The target is an HPr-rel-A system PqqD family protein from the Bacteroidota/Chlorobiota group.

Target sequence: MPTLKIKTDIAISDTGFVFIPSTGDSFSVNPMGAELINLIKQGKQVDDIKKKILSSYTIDPATFEKDYYDFVRQLKQYNLLTEK

Starting nanobody, numbered sequentially along its chain: QWQLVESGGGLVQAGGSLRLSCTASGFIFSIVAFGWYRQTAGNEREWVAFILDDETAFYADSVEGRFTISRDNAKNTVYLQMNSLKPEDTAVYYCAARAPDSRFLSRRLYWGQGTPVTVSS

Computed backbone of the complex, before any changes:
């Protein structure tokens, strides 16, 4: 079963700033995005990540699915994700 | 109506030092992350240093050990102390801000106008 992994050490602040020292790239995330990154860093499976977020936030599941895949796509563009 | 104003650039001999300042307004300064970038003519801007809201700092390999980024929340100012300057450090230096955003992920950066630095041999 593939697990998403962060390929590069990234810094994330309590306020949702993400910095990638290897490239100097940065972005901000809202609280849901920050939790998502932390769950990925903990090695959680994709299905468990989705369940955790949907149980913790009042969000339309279809909207969340779109935002989740857009987020993963952007992390892959930063070369930050791998599947294991 | 945010504003970032850089100052402190100028002409300096190799081996010398300069301190750049960036005064920010229109932000809640204590919750904003800042960076310094530099650009030579005809090239893309290059990341130099970045400082988070908790003061954690990061540096590009080319300046680590020579440059120090810092922030003073009471003065709404970010600094770049540049020591042991080399002619290769000649560029226009830009302050940049990363503010919190309500979007899931945001790449928005807010830029100052830049302050030129020339390092002569």
């Amino acid at each position: 079963m593939p697990t998403l992994k962060i390929k590069t050490d990234i810094a994330i602040s309590d306020t949702g700033f993400v910095f990638i020292p290897s490239t100097g790239d940065s972005f901000s995330v809202n609280p849901m995005g920050a939790e998502l990154i932390n769950l990925i860093k903990q090695g959680k499976q994709v299905d468990d990540i989705k369940k955790k977020i949907l149980s913790s936030y009042t969000i339309d599941p279809a909207t969340f699915e779109k935002d989740y895949y857009d987020f993963v796509r952007q992390l892959k563009q930063y070369n930050l994700l791998t599947e294991k | 109506q945010w504003q970032l104003v850089e100052s402190g650039g100028g002409l300096v001999q190799a081996g010398g030092s300069l301190r750049l300042s960036c005064t920010a307004s229109g932000f809640i300064f204590s919750i904003v992350a800042f960076g310094w970038y530099r650009q030579t003519a005809g090239n893309e801007r290059e990341w130099v240093a970045f400082i988070l809201d908790d003061e954690t700092a990061f540096y590009a390999d080319s300046v680590e050990g020579r440059f120090t980024i810092s922030r003073d929340n009471a003065k709404n100012t970010v600094y770049l102390q540049m020591n042991s300057l080399k002619p290769e450090d000649t560029a226009v230096y830009y302050c940049a801000a990363r503010a919190p955003d309500s979007r899931f992920l945001s790449r928005r950066l807010y830029w100052g106008q830049g302050t030129p630095v020339t390092v002569s041999s």

However plausible, all structures and binding effects here are computed predictions, not measurements.

## Candidate 1: D53Q

In simulations of the complex, the D53Q variant is predicted to bind far less favorably than the incumbent, the starting design. In CDR2, Asp53 hydrogen-bonds to target Ser13 and Thr15 and rests against Thr15 and Phe17. The variant has no reliable placement, but longer, uncharged glutamine probably fits the two hydroxyls less well.

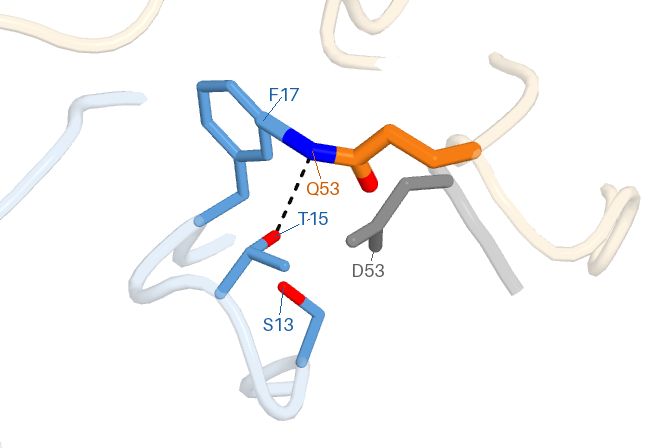
D53Q, with the old side chain in gray, the new one in orange, and target Ser13, Thr15 and Phe17 in blue. These views use one predicted model apiece and draw its polar contacts as dashes; the text goes by what most predictions agree on, which may be fewer bonds.

## Candidate 2: D53Y/R98L

With D53Y/R98L, the binder's predicted hold loosens greatly. Arg98 of CDR3 lies across target Phe17, Ser26, Phe27 and Ser28, hydrogen-bonding to both the side chain and backbone of Ser26. Leucine cannot supply those bonds, and tyrosine may crowd the Asp53 site. No dependable complex emerges, and either edit could be responsible.

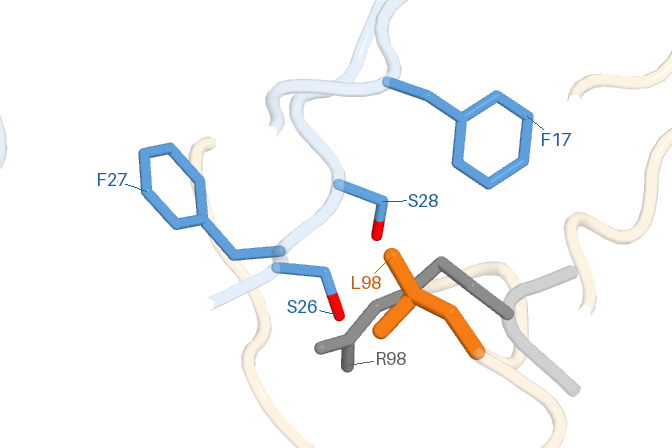
R98L beside target Phe17, Ser26, Phe27 and Ser28.

## Candidate 3: S106D

The edit is S106D, and the computed effect is a much looser hold. Ser106 of CDR3 pairs its backbone with that of target Ser28. The new geometry is uncertain, though burying a charge beside this pairing could be costly.

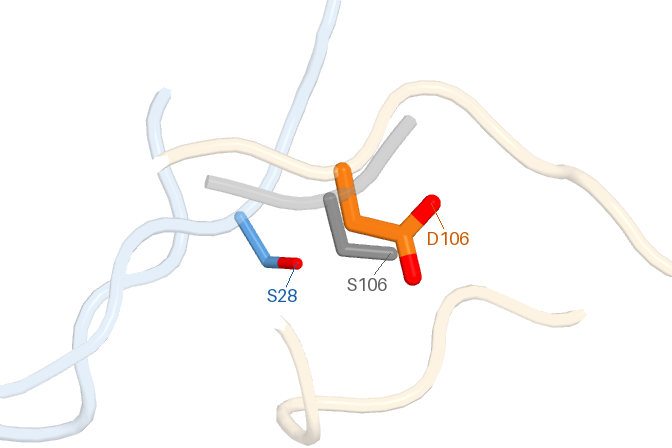
S106D next to target Ser28.

## Candidate 4: R103W/R107Y

Let's talk about R103W/R107Y. It is predicted to hurt binding badly. In CDR3, Arg103 shares a backbone hydrogen bond with target Asn30, while Arg107 touches and hydrogen-bonds to target Tyr78. Two flexible cations become bulky aromatics, and without a trustworthy structure neither can be singled out.

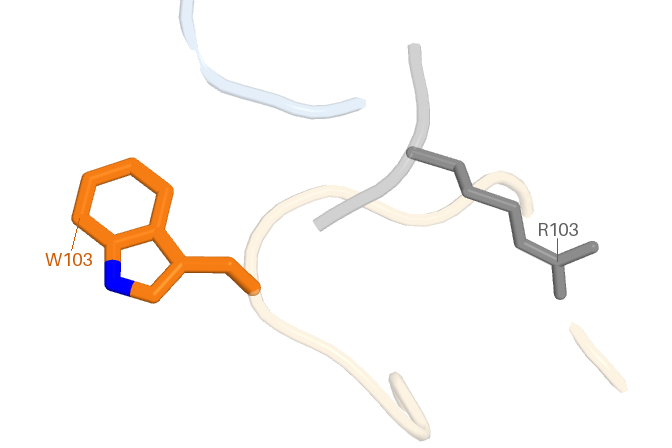
R103W laid onto the earlier design's pose, with no target residue near enough to draw.

## Candidate 5: S106T

For the binder carrying S106T, modelled association is disfavored relative to the incumbent. Threonine keeps serine's hydroxyl but branches next to the main chain. That may disturb the backbone bond to target Ser28, although the variant cannot be placed well enough to tell.

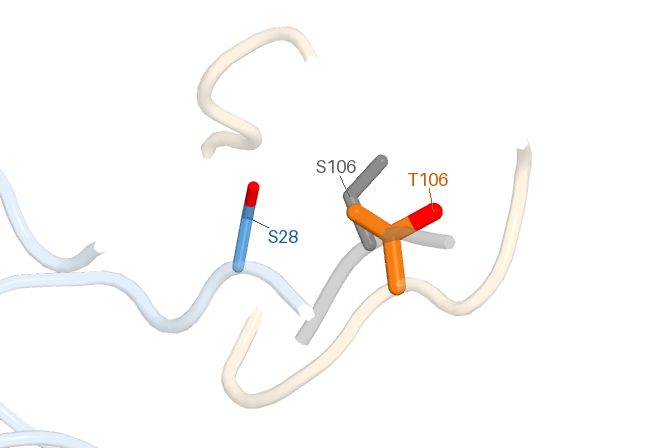
S106T alongside target Ser28.

## Candidate 6: S102T

In simulations, the S102T variant is expected to bind about as favorably as the incumbent. Both serine and threonine at this CDR3 position make a backbone hydrogen bond to target Asn30, so the extra methyl seems to add nothing. Ser102 stays.

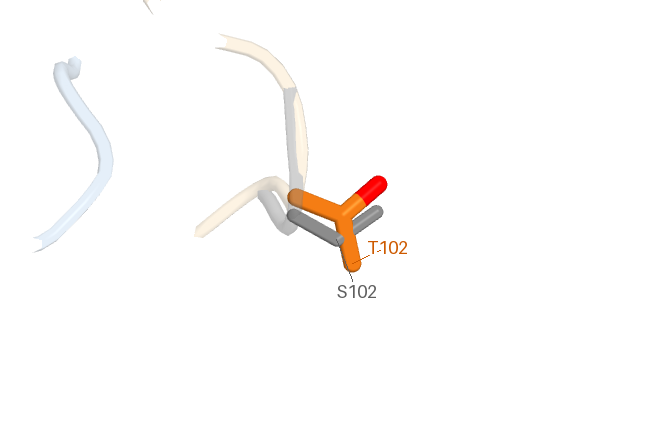
S102T, with no target residue close enough to show.

## Candidate 7: D53Q/L105F

With D53Q/L105F, the predicted hold loosens. Leu105 of CDR3 sits among target Phe27, Val29, Phe71 and Gln74; where the new side chains settle is unclear. The loss is smaller than with D53Q alone, hinting that phenylalanine in this largely hydrophobic patch partly offsets the loss of binder Asp53. The starting design remains the incumbent.

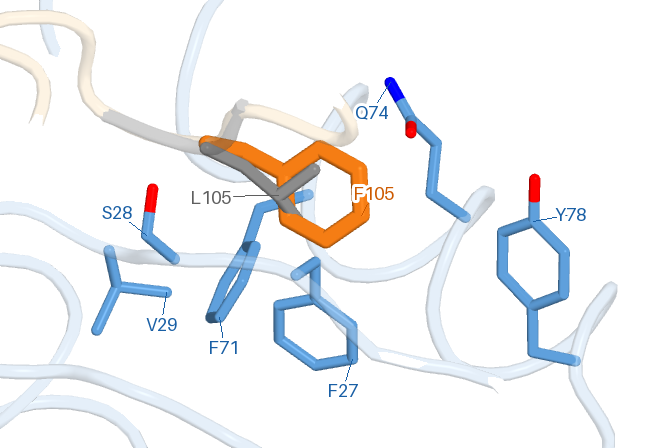
L105F among target Phe27, Val29, Phe71, Gln74 and Tyr78.

## Candidate 8: L52F

Consider L52F. It is predicted to help binding. Leu52 of CDR2 only grazes target Ala11, Ser13 and Phe17, whereas Phe52 lies firmly against these and also Ile12, Val18 and Phe19. Binder Phe50 gains contact with target Ser26 too. The broad ring likely fills space over the target's strands that leucine leaves open. L52F is carried forward.

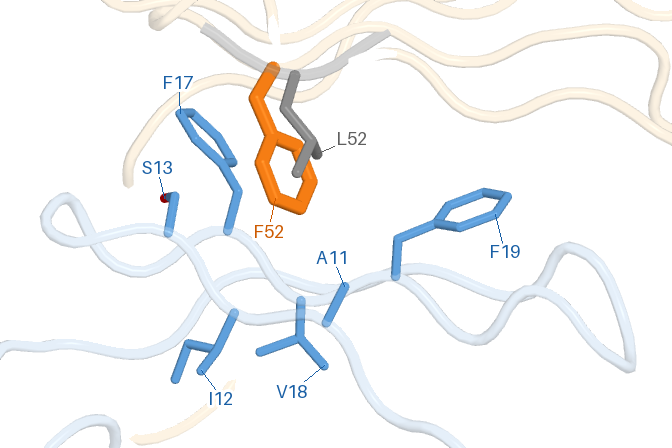
L52F against target Ala11, Ile12, Ser13, Phe17, Val18 and Phe19.

## Candidate 9: P100F/R107Q

For the binder carrying P100F/R107Q, computed association is strongly disfavored relative to the incumbent. Pro100 of CDR3 leans on target Phe17, and binder Arg107 engages target Tyr78. The variant finds no convincing arrangement. Losing proline may relax the loop, or glutamine may fall short of the tyrosine.

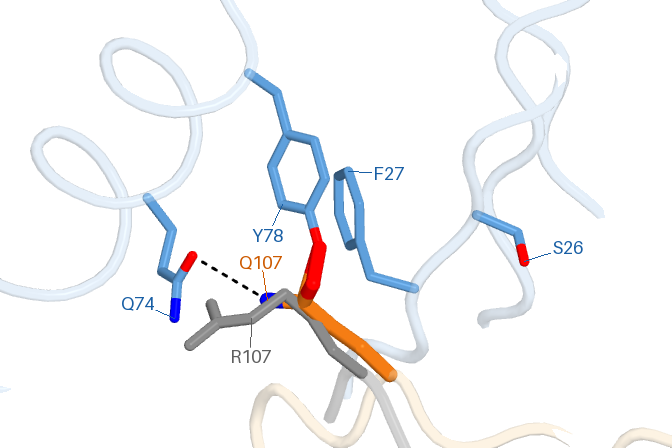
R107Q near target Ser26, Phe27, Gln74 and Tyr78.

## Candidate 10: P100L/S102D

In simulations, the P100L/S102D variant is predicted to bind far less favorably than the incumbent. It replaces the proline on target Phe17 and adds a charge beside the backbone bond to target Asn30. Its own contacts are unresolved. Both candidates lacking Pro100 fare poorly, suggesting that the rigid ring matters, though neither isolates it.

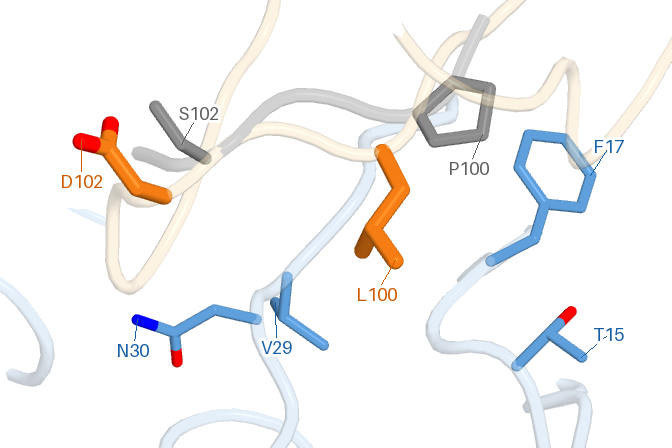
P100L/S102D with target Thr15, Phe17, Val29 and Asn30.

## Candidate 11: R98H/L105K

With R98H/L105K, the modelled hold loosens sharply, leaving no well-defined complex. Histidine is probably too short to reproduce arginine's bonds to target Ser26, and lysine brings a charge to where leucine meets target Phe27 and Phe71. Either could account for the loss.

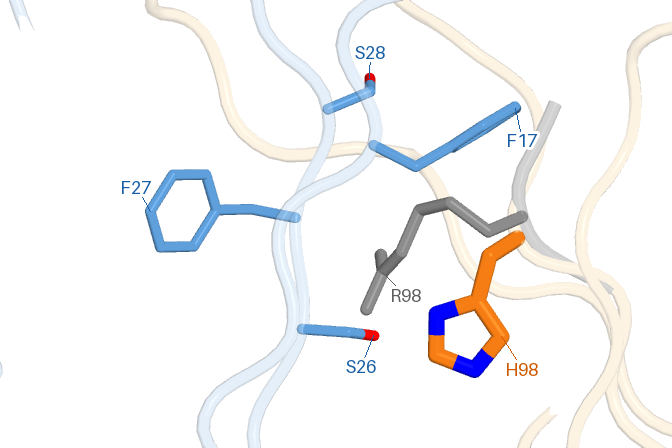
R98H laid onto the earlier design's pose, with target Phe17, Ser26, Phe27 and Ser28.

## Candidate 12: S106I/R107Y

The edits are S106I/R107Y, and the expected effect is a looser hold. Binder Ile106 loses serine's backbone bond to target Ser28 and merely brushes that residue and Phe27. Binder Tyr107 makes no lasting contact, giving up arginine's grip on target Tyr78. Elsewhere, framework Tyr37 gains a hydrogen bond to the backbone of target Gly24, while binder Phe52 loses target Val18. The losses appear to outweigh the gain.

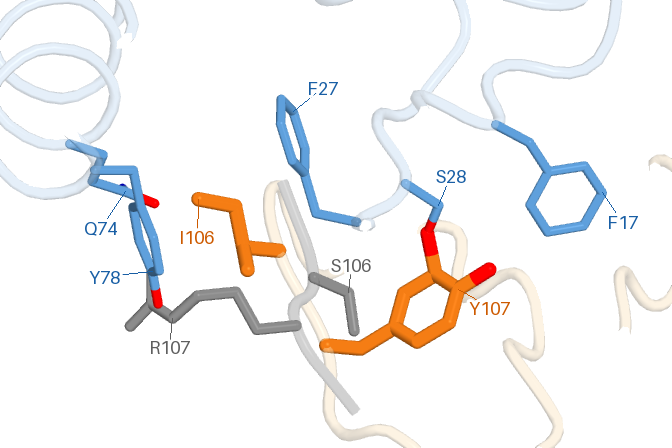
S106I/R107Y with target Phe17, Phe27, Ser28, Gln74 and Tyr78.

## Candidate 13: V32L/R107W

Let's talk about V32L/R107W. It improves predicted binding. Position 32 in CDR1 only skims target Phe17, whether valine or leucine. Binder Trp107 gives up arginine's hydrogen bond to target Tyr78 but keeps touching it, spreads onto Ser26 and Phe27, and hydrogen-bonds to Gln74. An indole offers both a wide face and a donor, so the contacts point toward tryptophan, although no variant separates the edits. Both enter the incumbent.

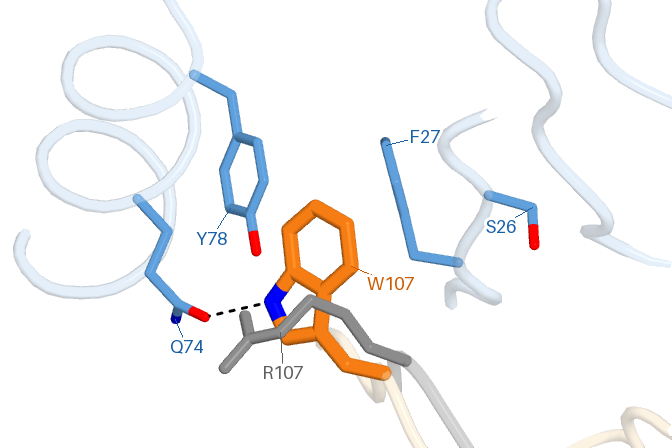
R107W against target Ser26, Phe27, Gln74 and Tyr78.

## Candidate 14: R98K/S106T

For the binder carrying R98K/S106T, predicted association is heavily disfavored, and its placement is uncertain. Lysine keeps the charge but lacks arginine's forked guanidinium, which may be needed to bond with target Ser26. However, S106T, beside target Ser28, is already unfavorable alone, so lysine cannot take all the blame.

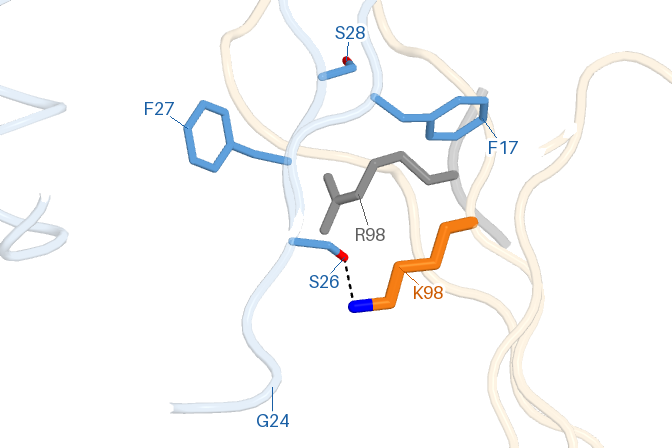
R98K near target Phe17, Gly24, Ser26, Phe27 and Ser28.

## Candidate 15: D101S/F104L

In simulations, the D101S/F104L variant is predicted to bind more favorably than the incumbent. Asp101 of CDR3 scarcely reaches target Ser28 and Asn30, whereas Ser101 nestles against target Ser28 and Val29. Binder Leu104 keeps phenylalanine's backbone bond to target Asn30 and its contacts with the helical residues Met32, Leu36, Asp67 and Phe71, but loses Gly33 and Phe64.

Elsewhere, framework Trp47 gains a hydrogen bond to the backbone of target Thr23, binder Arg98 regains target Ser28, and binder Arg103 adds a backbone bond to target Asn30. Smaller side chains may let the loop seat more closely. The edits share the credit, and both are kept.

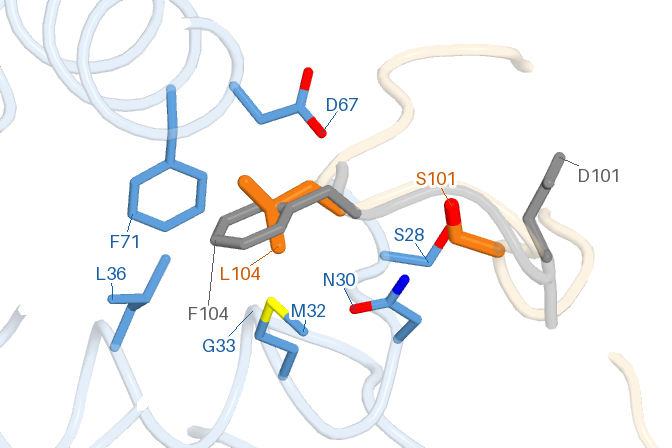
D101S/F104L with target Ser28, Asn30, Met32, Leu36, Asp67 and Phe71.

## Candidate 16: F52L/L105I

With F52L/L105I, the computed hold is essentially unchanged. Binder Leu52 retains only faint contact with target Ser13 and Phe17, and binder Trp47 lets go of target Thr23. Binder Ile105 keeps target Phe27 and Phe71 while trading Leu75 for Val29. The contacts do not explain the tie: isoleucine may compensate, or the ring at 52 may now matter less. The incumbent stays.

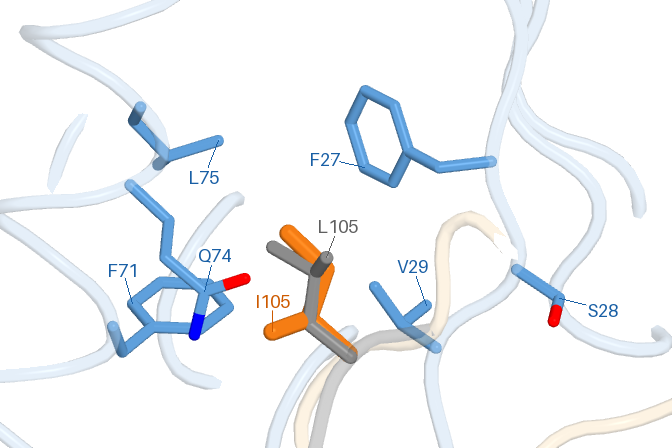
L105I among target Phe27, Val29, Phe71, Gln74 and Leu75.

## Candidate 17: F52R

The edit is F52R, and the predicted effect is a far looser hold. Binder Phe52 covers target Ala11, Ser13, Phe17, Val18 and Phe19. Arginine yields no credible complex, presumably because this mostly nonpolar patch does little to stabilize a buried charge.

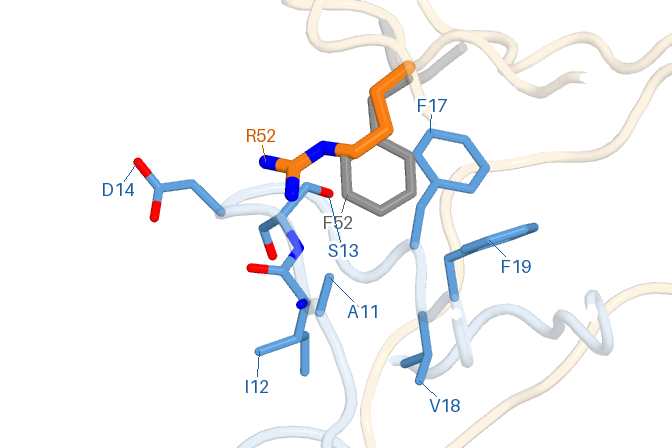
F52R laid onto the earlier design's pose, with target Ala11 through Asp14 and Phe17 through Phe19.

## Candidate 18: R98S/S101M

Consider R98S/S101M. It is expected to hurt binding severely. Serine cannot span arginine's footprint from target Phe17 to Ser26, Phe27 and Ser28, and methionine may be too large where binder Ser101 meets target Ser28 and Val29. With two edits and no settled structure, both explanations remain tentative.

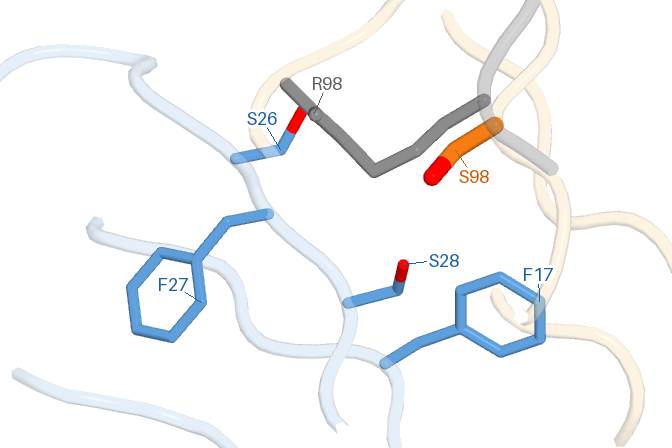
R98S beside target Phe17, Ser26, Phe27 and Ser28.

## What the target wants

The best design overall carries V32L/L52F/D101S/F104L/R107W. It is predicted to bind far better than the start, with a confidently modelled interface.

Final sequence: QWQLVESGGGLVQAGGSLRLSCTASGFIFSILAFGWYRQTAGNEREWVAFIFDDETAFYADSVEGRFTISRDNAKNTVYLQMNSLKPEDTAVYYCAARAPSSRLLSWRLYWGQGTPVTVSS

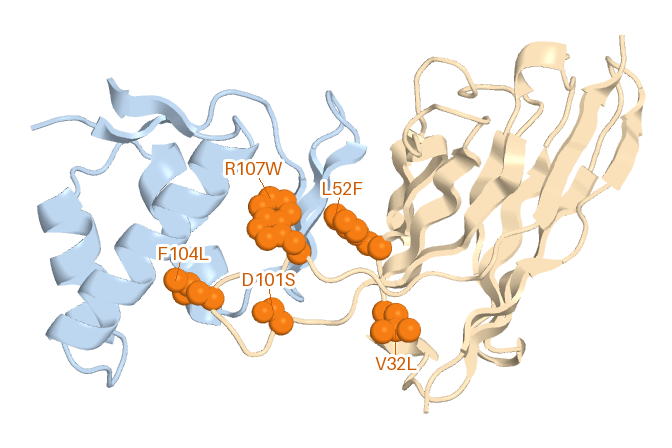
The whole final complex, with the target in pale blue, the binder in pale orange and the side chains that differ from the start as orange spheres.

The predictions favor aromatic cover for the target's strands. Binder Trp47, Phe50, Phe52 and Phe58 gather around target Phe19, and at position 52 phenylalanine beats both leucine and arginine when edited alone. Toward the target's helices, the favored binder offers hydrophobic side chains at 104 and 105, where leucine suffices, and a tryptophan at 107 that bridges target Phe27, Gln74 and Tyr78.

They also favor keeping the polar anchors: binder Asp53 at target Thr15, binder Arg98 at target Ser26, and the CDR3 backbone against target Ser28 and Asn30. Serine at 101 and 106 and proline at 100 appear to suit that loop, although the evidence for positions 98, 100, 101, 104, 105 and 107 comes only from paired edits.

The predictions argue most directly against arginine at binder position 52, glutamine at 53, and aspartate or threonine at 106. More tentatively, they discourage replacing Arg98 or Pro100, or placing a charge at 105.